The site on this DUF3293 domain-containing protein from Nitrosomonas posed a mixed chemical problem: a binder had to satisfy the polar backbone of a β-strand while covering the aromatic and aliphatic side chains around it. A series of nanobody designs was compared against this surface. All structures and effects on binding were calculated, and they would have to be checked by experiment.

Target sequence: MLRIGSQSKSVATLLQATGNQNAAYITACNPASQMVTPEENQSATIQLYKQLAGYSKHLYPGESIDPAGEWPAEAGFLALGIDLATARTIGHAFGQNAIIWMNTDAISRLVLLR

Starting nanobody: QVQLQESGGGLVQAGGSLRLSCAASGFAKMWRTRGWYRQAPGKEREFVAAIWMTPLWMYADSVKGRFTISRDNAKNTVYLQMNSLKPEDTAVYYCAASENDQFTWIWYWGQGTQVTVSS

This is the structural model for those sequences.
């Protein structure tokens, strides 16, 4: 069970500045929560970017970080102006168990894909 | 607070090279992701390159093979080596850094450095 996260002031600013209503953070790393090689993660990250670029002009690289330190950081992208259904479809296509979603309030929500 | 300072821009002939630098200062928990963007006159800001602490890097197709992103962790600095420059590379180049945790994302921009490539 995951809590709904805090508001991100910086994402709220980005949404306003770009005229976008939604944001999703998606990773292609370690699909199905299984460690893969750095080369596999590199290839998947390139493919994720190409897919996201078809739906958003505002992609910002970042990392998801496990605050407990039990899972490695995963490179990914914050995509602005992508609807939830599309974000879910892309996350699922890259074997992810969840994505992070924000609407105009810029509050991070964990959206399960299974 | 994170402050980003770009340097190394300038005027260069087509086919030439420039090296941009972006020094970061402040208490970034993890300045783990750094990137370069550019904005040409009349165009939207576009992605150029990114480098992650999870030793990944990525380039936009338009610069792949000509630009190289790298980092010096001891100096908290990232670089963009730009070779085989074309007039189409003319833009203001912005470095970017993220500081985020599981539920909060903070994204910082530098002030920008002008790169002009003459034909």
């Amino acid at each position: 069970m995951l809590r709904i996260g805090s508001q991100s002031k910086s994402v709220a600013t980005l949404l306003q500045a770009t005229g976008n209503q939604n944001a999703a953070y998606i990773t292609a790393c370690n699909p199905a929560s299984q460690m893969v090689t750095p080369e596999e993660n590199q290839s998947a990250t390139i493919q994720l970017y190409k897919q996201l670029a078809g739906y958003s002009k505002h992609l910002y690289p970042g990392e998801s970080i496990d605050p407990a330190g039990e899972w490695p950081a995963e490179a990914g992208f914050l995509a602005l102006g992508i609807d939830l259904a599309t974000a879910r479809t892309i996350g699922h296509a890259f074997g992810q168990n969840a994505i992070i979603w924000m609407n105009t309030d810029a509050i991070s929500r964990l959206v399960l894909l299974r | 607070q994170v402050q980003l300072q770009e340097s190394g821009g300038g005027l260069v002939q087509a086919g030439g090279s420039l090296r941009l630098s972006c020094a970061a200062s402040g208490f970034a928990k993890m300045w783990r992701t750094r990137g370069w963007y550019r904005q040409a006159p009349g165009k939207e800001r576009e992605f150029v390159a990114a480098i992650w602490m999870t030793p990944l890097w990525m380039y936009a197709d338009s610069v792949k093979g000509r630009f190289t992103i790298s980092r010096d962790n001891a100096k908290n600095t990232v670089y963009l080596q730009m070779n085989s420059l074309k007039p189409e590379d003319t833009a203001v180049y912005y470095c970017a850094a993220s500081e985020n945790d599981q539920f909060t994302w903070i994204w910082y921009w530098g002030q920008g450095t002008q790169v002009t490539v003459s034909s």

Residues are numbered sequentially along each chain, not by an antibody scheme. All mutations were in the binder, and each design was compared with the template, the best design up to that point.

The first design carried L56P, at a CDR2 leucine that lay against target Asn41 and Gln42. Predicted affinity fell sharply. No reliable binding pose emerged; proline may have distorted the loop by restricting its backbone and removing an amide hydrogen.

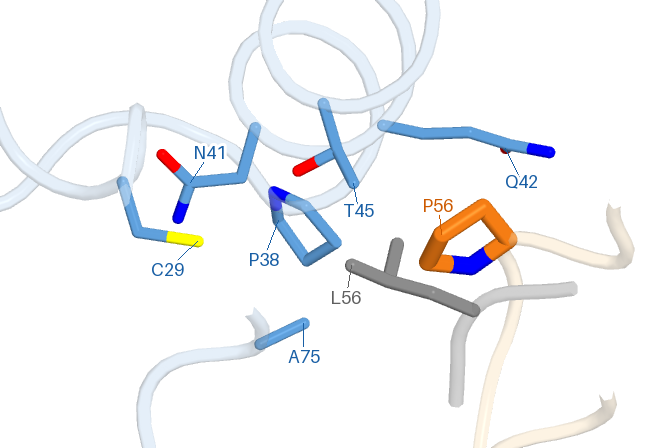
The L56P site is shown with the old side chain in gray, the new one in orange, and target residues including Asn41 and Gln42 in blue. The close-ups each come from a single predicted structure, whose polar contacts are dashed; only those that persist from model to model count as bonds in the text.

T33N replaced a CDR1 threonine that rested on target Pro61 and Gly62. The calculation disfavored it and could not place the binder with confidence. The compact, β-branched threonine probably fitted against this strand better than a more polar amide.

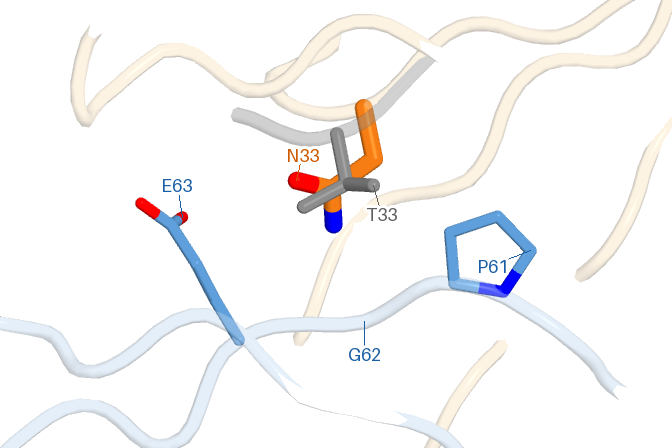
T33N is shown with target Pro61, Gly62 and Glu63.

In CDR3, N100M changed an asparagine that hydrogen-bonded to the backbone of target Glu63. This mutation was predicted to strengthen binding. Met100 reached target Tyr25, Ser64 and Ile100, suggesting that a long, flexible, nonpolar side chain suited this largely hydrophobic patch. Binder Thr33 also gained a hydrogen bond to target Glu63, and binder Leu56 a contact with target Ala75. The design became the template.

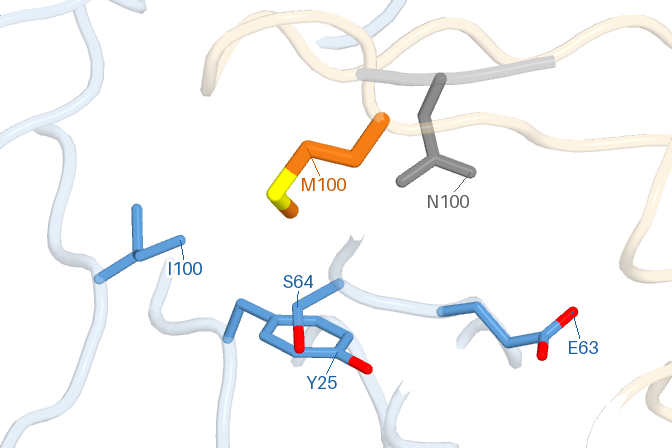
N100M is shown with target Tyr25, Glu63, Ser64 and Ile100.

W57T/M100S/W107D altered that methionine and two tryptophans: Trp57 touched target Gln42, while Trp107 covered target Leu14, Tyr60 and Pro61. The combination was strongly disfavored. Its contacts could not be resolved. Exchanging three large nonpolar side chains for small polar ones plausibly gave up too much buried surface, although their separate effects were unknown.

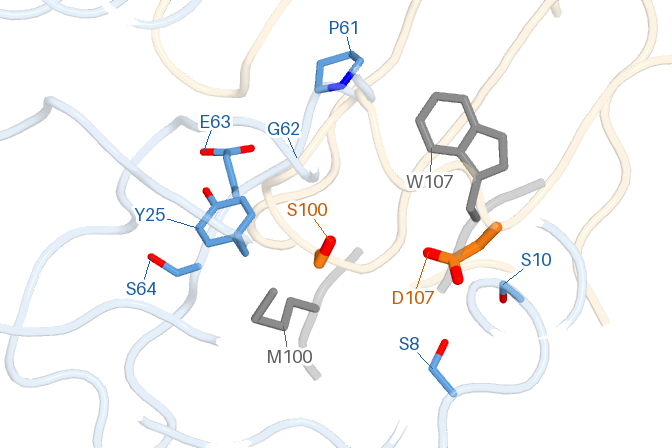
W107D and M100S are overlaid on the earlier design's pose near target Ser10, Tyr25, Pro61 and Ser64.

In W52H/M53Y/W105K, the original Trp52 contacted target Pro61, Glu63, Ala75 and Phe77 and hydrogen-bonded to the Gly62 backbone. The backbone of binder Met53 bonded to target Glu63, and binder Trp105 sat among target Val11, Tyr25, Pro61, Gly62 and Leu78. Predicted affinity dropped steeply, and no dependable complex was obtained. A charged lysine in nonpolar surroundings was one possible cause.

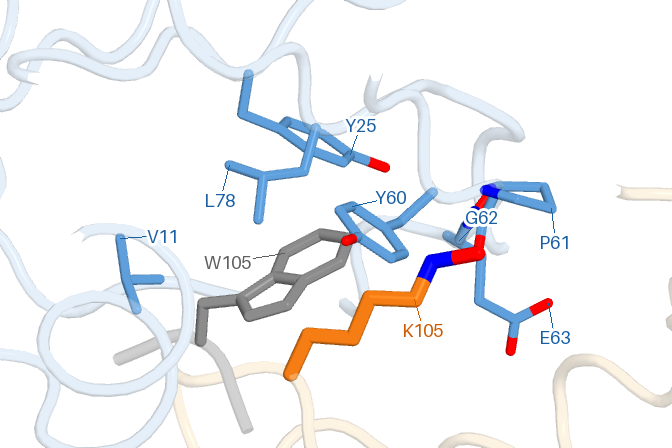
W105K is shown with target Val11, Tyr25, Tyr60 and Leu78.

W52Y changed only the tryptophan that spanned target Pro61, Ala75 and Phe77. It was predicted to weaken binding greatly. The resulting pose was uncertain, but aromatic character alone appeared insufficient: tyrosine presumably could not reproduce both the breadth of the indole and its hydrogen bond to target Gly62.

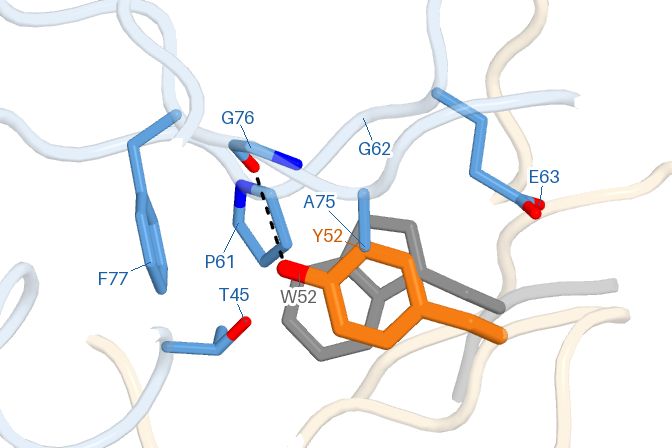
W52Y is shown with target Pro61, Gly62, Ala75 and Phe77.

L56P was then made in the Met100 template, where Leu56 touched target Asn41, Gln42 and Ala75. The calculation again disfavored it heavily and gave no trustworthy pose, consistent with a backbone penalty that the CDR3 methionine could not offset.

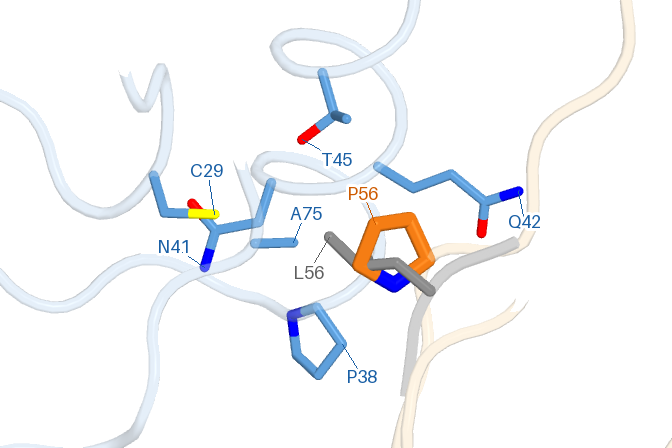
L56P is shown with target Asn41, Gln42, Thr45 and Ala75.

S98T/M100V/F103L combined three CDR3 mutations. Ser98 had hydrogen-bonded to the backbone of target Pro61, Met100 had occupied the patch at target Tyr25, and Phe103 had leaned on target Arg3 and Ile100. Predicted affinity fell. New contacts could not be assigned, though the shorter side chains at 100 and 103 may have reached the target less well.

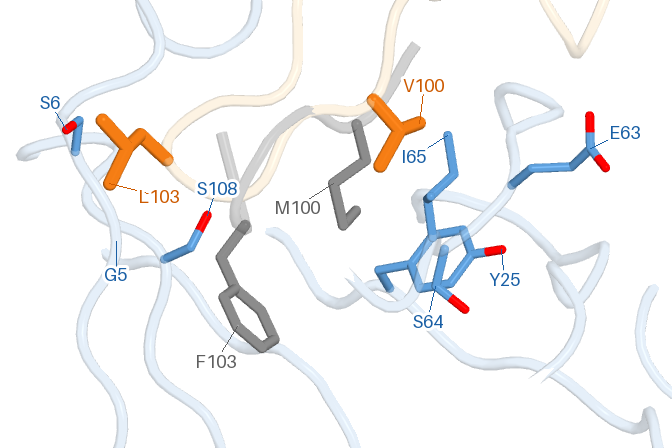
F103L and M100V are overlaid on the earlier design's pose near target Gly5, Tyr25, Ser64 and Ser108.

R32N/W52Y/W105N replaced Arg32, which formed a salt bridge with target Glu63, together with the tryptophans facing target Phe77 and Tyr25. A large loss of affinity was predicted, with no well-defined arrangement of the two chains. W52Y had been costly alone, so the result said little about the other two mutations.

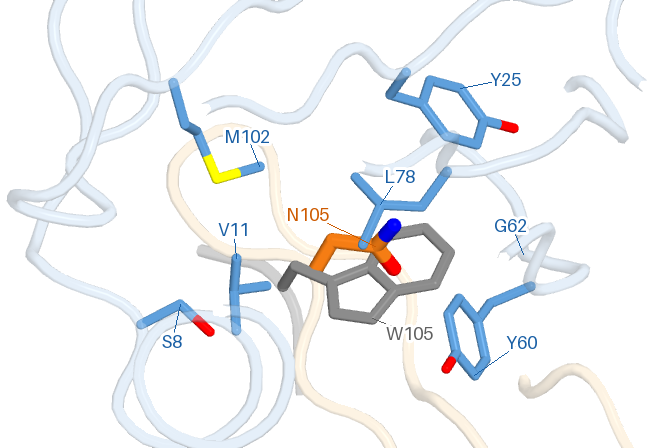
W105N is overlaid on the earlier design's pose near target Val11, Tyr25, Tyr60 and Leu78.

The next design was T54S/T104Y/W105K. Thr54 had hydrogen-bonded to target Glu63 and Ala73, Thr104 had met target Ser6 and Ser8, and Trp105 had nestled against target Val11, Tyr25 and Leu78. Binding was predicted to weaken markedly, and the pose was unresolved. Both designs containing Lys105 thus fared poorly, although neither isolated it.

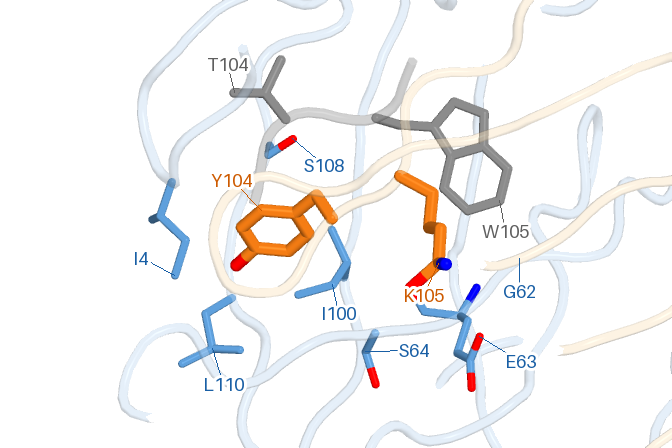
W105K and T104Y are shown with target Ile4, Gly62, Glu63 and Ile100.

D101L/I106M/W107T changed an aspartate with no persistent target contact, an isoleucine that grazed target Ser8 and Ser10, and the tryptophan over target Leu14, Tyr60 and Pro61. Predicted affinity rose. Leu101 now met target Ile65, Met106 remained peripheral, and Thr107 kept a backbone hydrogen bond to target Ser10. Binder Met100 gained a backbone pairing with target Glu63, Glu44 a hydrogen bond to target His58, and Glu99 a contact with Ile65, while binder Tyr37 and Thr54 lost hydrogen bonds. CDR3 may have settled closer along the strand. All three mutations were carried into the template.

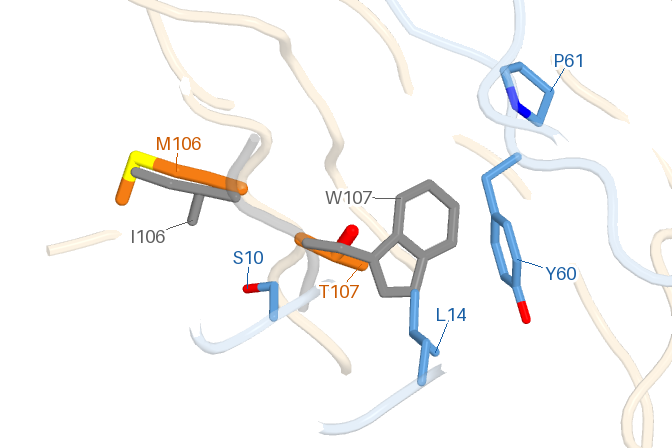
W107T and I106M are shown with target Ser10, Leu14, Tyr60 and Pro61.

T33N/A50V/W52T altered three residues that converged on target Pro61. This design was strongly disfavored by the calculation. Val50 still touched Pro61, but Asn33 lay against target Glu63 without the former hydrogen bond, and Thr52 made only glancing contacts. Loss of the indole probably contributed, in line with W52Y.

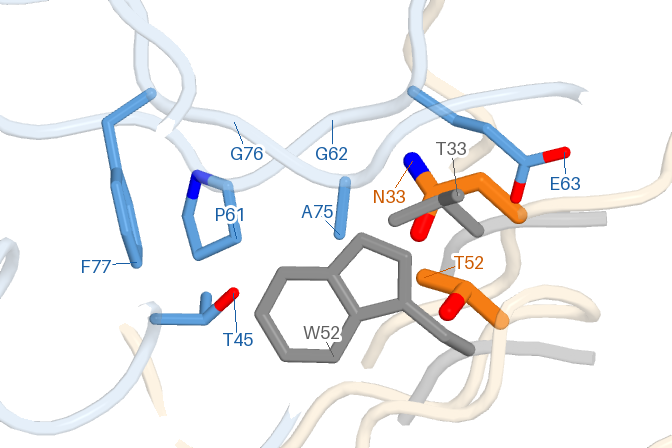
W52T and T33N are shown with target Pro61, Gly62, Glu63 and Phe77.

T107W restored tryptophan where threonine had bonded through its backbone to target Ser10. Computed affinity declined. Trp107 regained target Leu14 and Tyr60, and hydrogen bonds appeared elsewhere, yet binder Leu101 lost its contact with target Ile65. The smaller residue was therefore preferred in this background, perhaps because the bulky ring shifted the rest of CDR3.

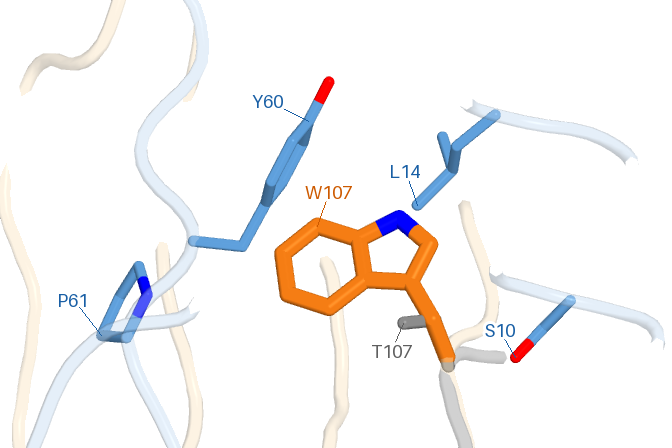
T107W is shown with target Ser10, Leu14, Tyr60 and Pro61.

E99A shortened a glutamate that lay against target Ile65. The calculation favored the change. Ala99 kept that contact, and the backbones of binder Arg32 and Thr33 gained hydrogen bonds to target Glu63, although Thr33 no longer touched target Pro61. Removing a negative charge from the neighborhood of Ile65 and Glu63 may have eased the approach. This design became the template.

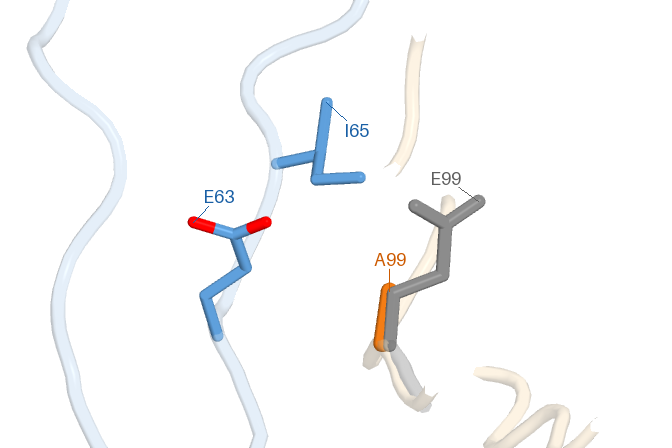
E99A is shown with target Glu63 and Ile65.

W105L replaced the tryptophan surrounded by target Val11, Tyr25, Tyr60, Gly62 and Leu78. Predicted affinity fell far below that of the template, and no credible pose was found. Because leucine is also hydrophobic, this single mutation suggested that the size and flat shape of the indole mattered.

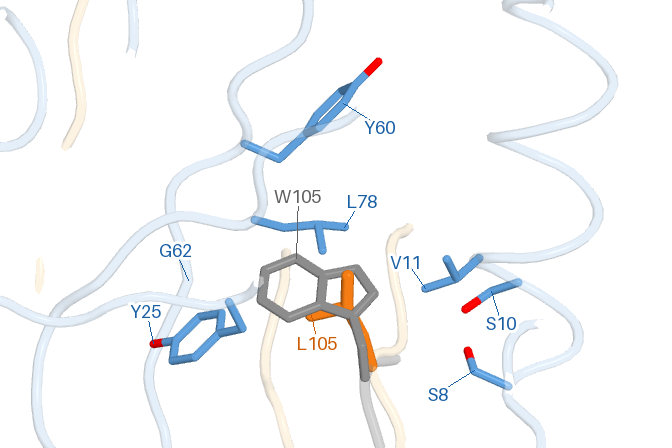
W105L is shown with target Val11, Tyr25, Tyr60 and Leu78.

In T33F/S98R/A99L, the original Thr33 hydrogen-bonded to target Glu63, Ser98 skimmed target Pro61 to Glu63, and Ala99 touched target Ile65. The mutations were predicted to weaken binding substantially. Phe33 contacted target Pro61 and Gly62, Arg98 reached target Tyr60 and the Pro61 backbone, and Leu99 stayed on Ile65. Binder Arg32 gained a salt bridge, but the CDR1 backbone bonds to Glu63 disappeared, as did framework interactions with target His58 and Tyr49. The three larger side chains may together have crowded the strand and tilted the nanobody.

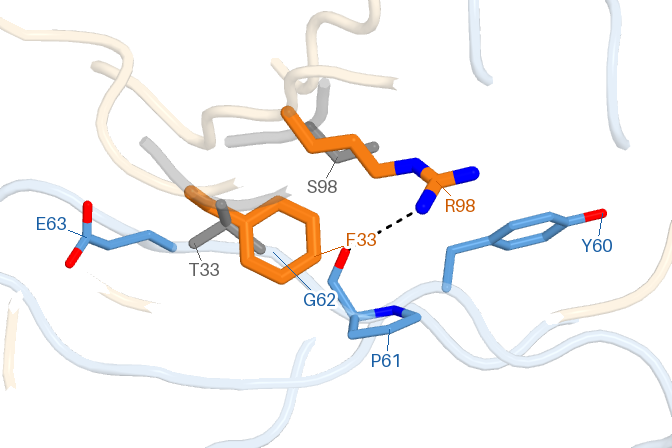
T33F and S98R are shown with target Tyr60, Pro61, Gly62 and Glu63.

The best design overall carried E99A/N100M/D101L/I106M/W107T. It was strongly favored over the starting nanobody by the calculation, and its interface was modelled with moderate confidence.

Final nanobody: QVQLQESGGGLVQAGGSLRLSCAASGFAKMWRTRGWYRQAPGKEREFVAAIWMTPLWMYADSVKGRFTISRDNAKNTVYLQMNSLKPEDTAVYYCAASAMLQFTWMTYWGQGTQVTVSS

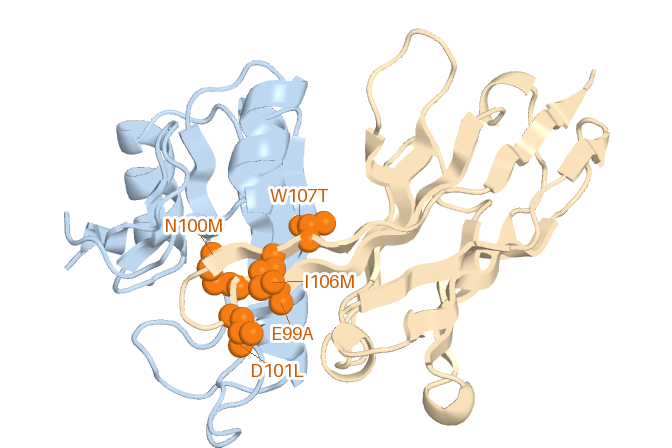
The whole final complex is shown with the target in pale blue, the binder in pale orange, and side chains that differ from the start as orange spheres.

For this target, the predictions favored a binder with two tryptophan anchors: Trp52 against target Pro61, Ala75 and Phe77, and Trp105 against target Val11, Tyr25, Tyr60 and Leu78. Along the intervening strand, they favored a compact threonine at binder position 33, a small uncharged residue at 99, and a methionine at 100 that reached target Tyr25 and Ile100 while its backbone paired with Glu63 and Ile65. Threonine was preferred to tryptophan at 107 in the presence of Leu101 and Met106, whose individual contributions were not separated. The changes to avoid, according to the calculations, were proline at 56, replacement of either anchor even by another aromatic or hydrophobic residue, asparagine at 33, and the combined addition of bulk at 33, 98 and 99.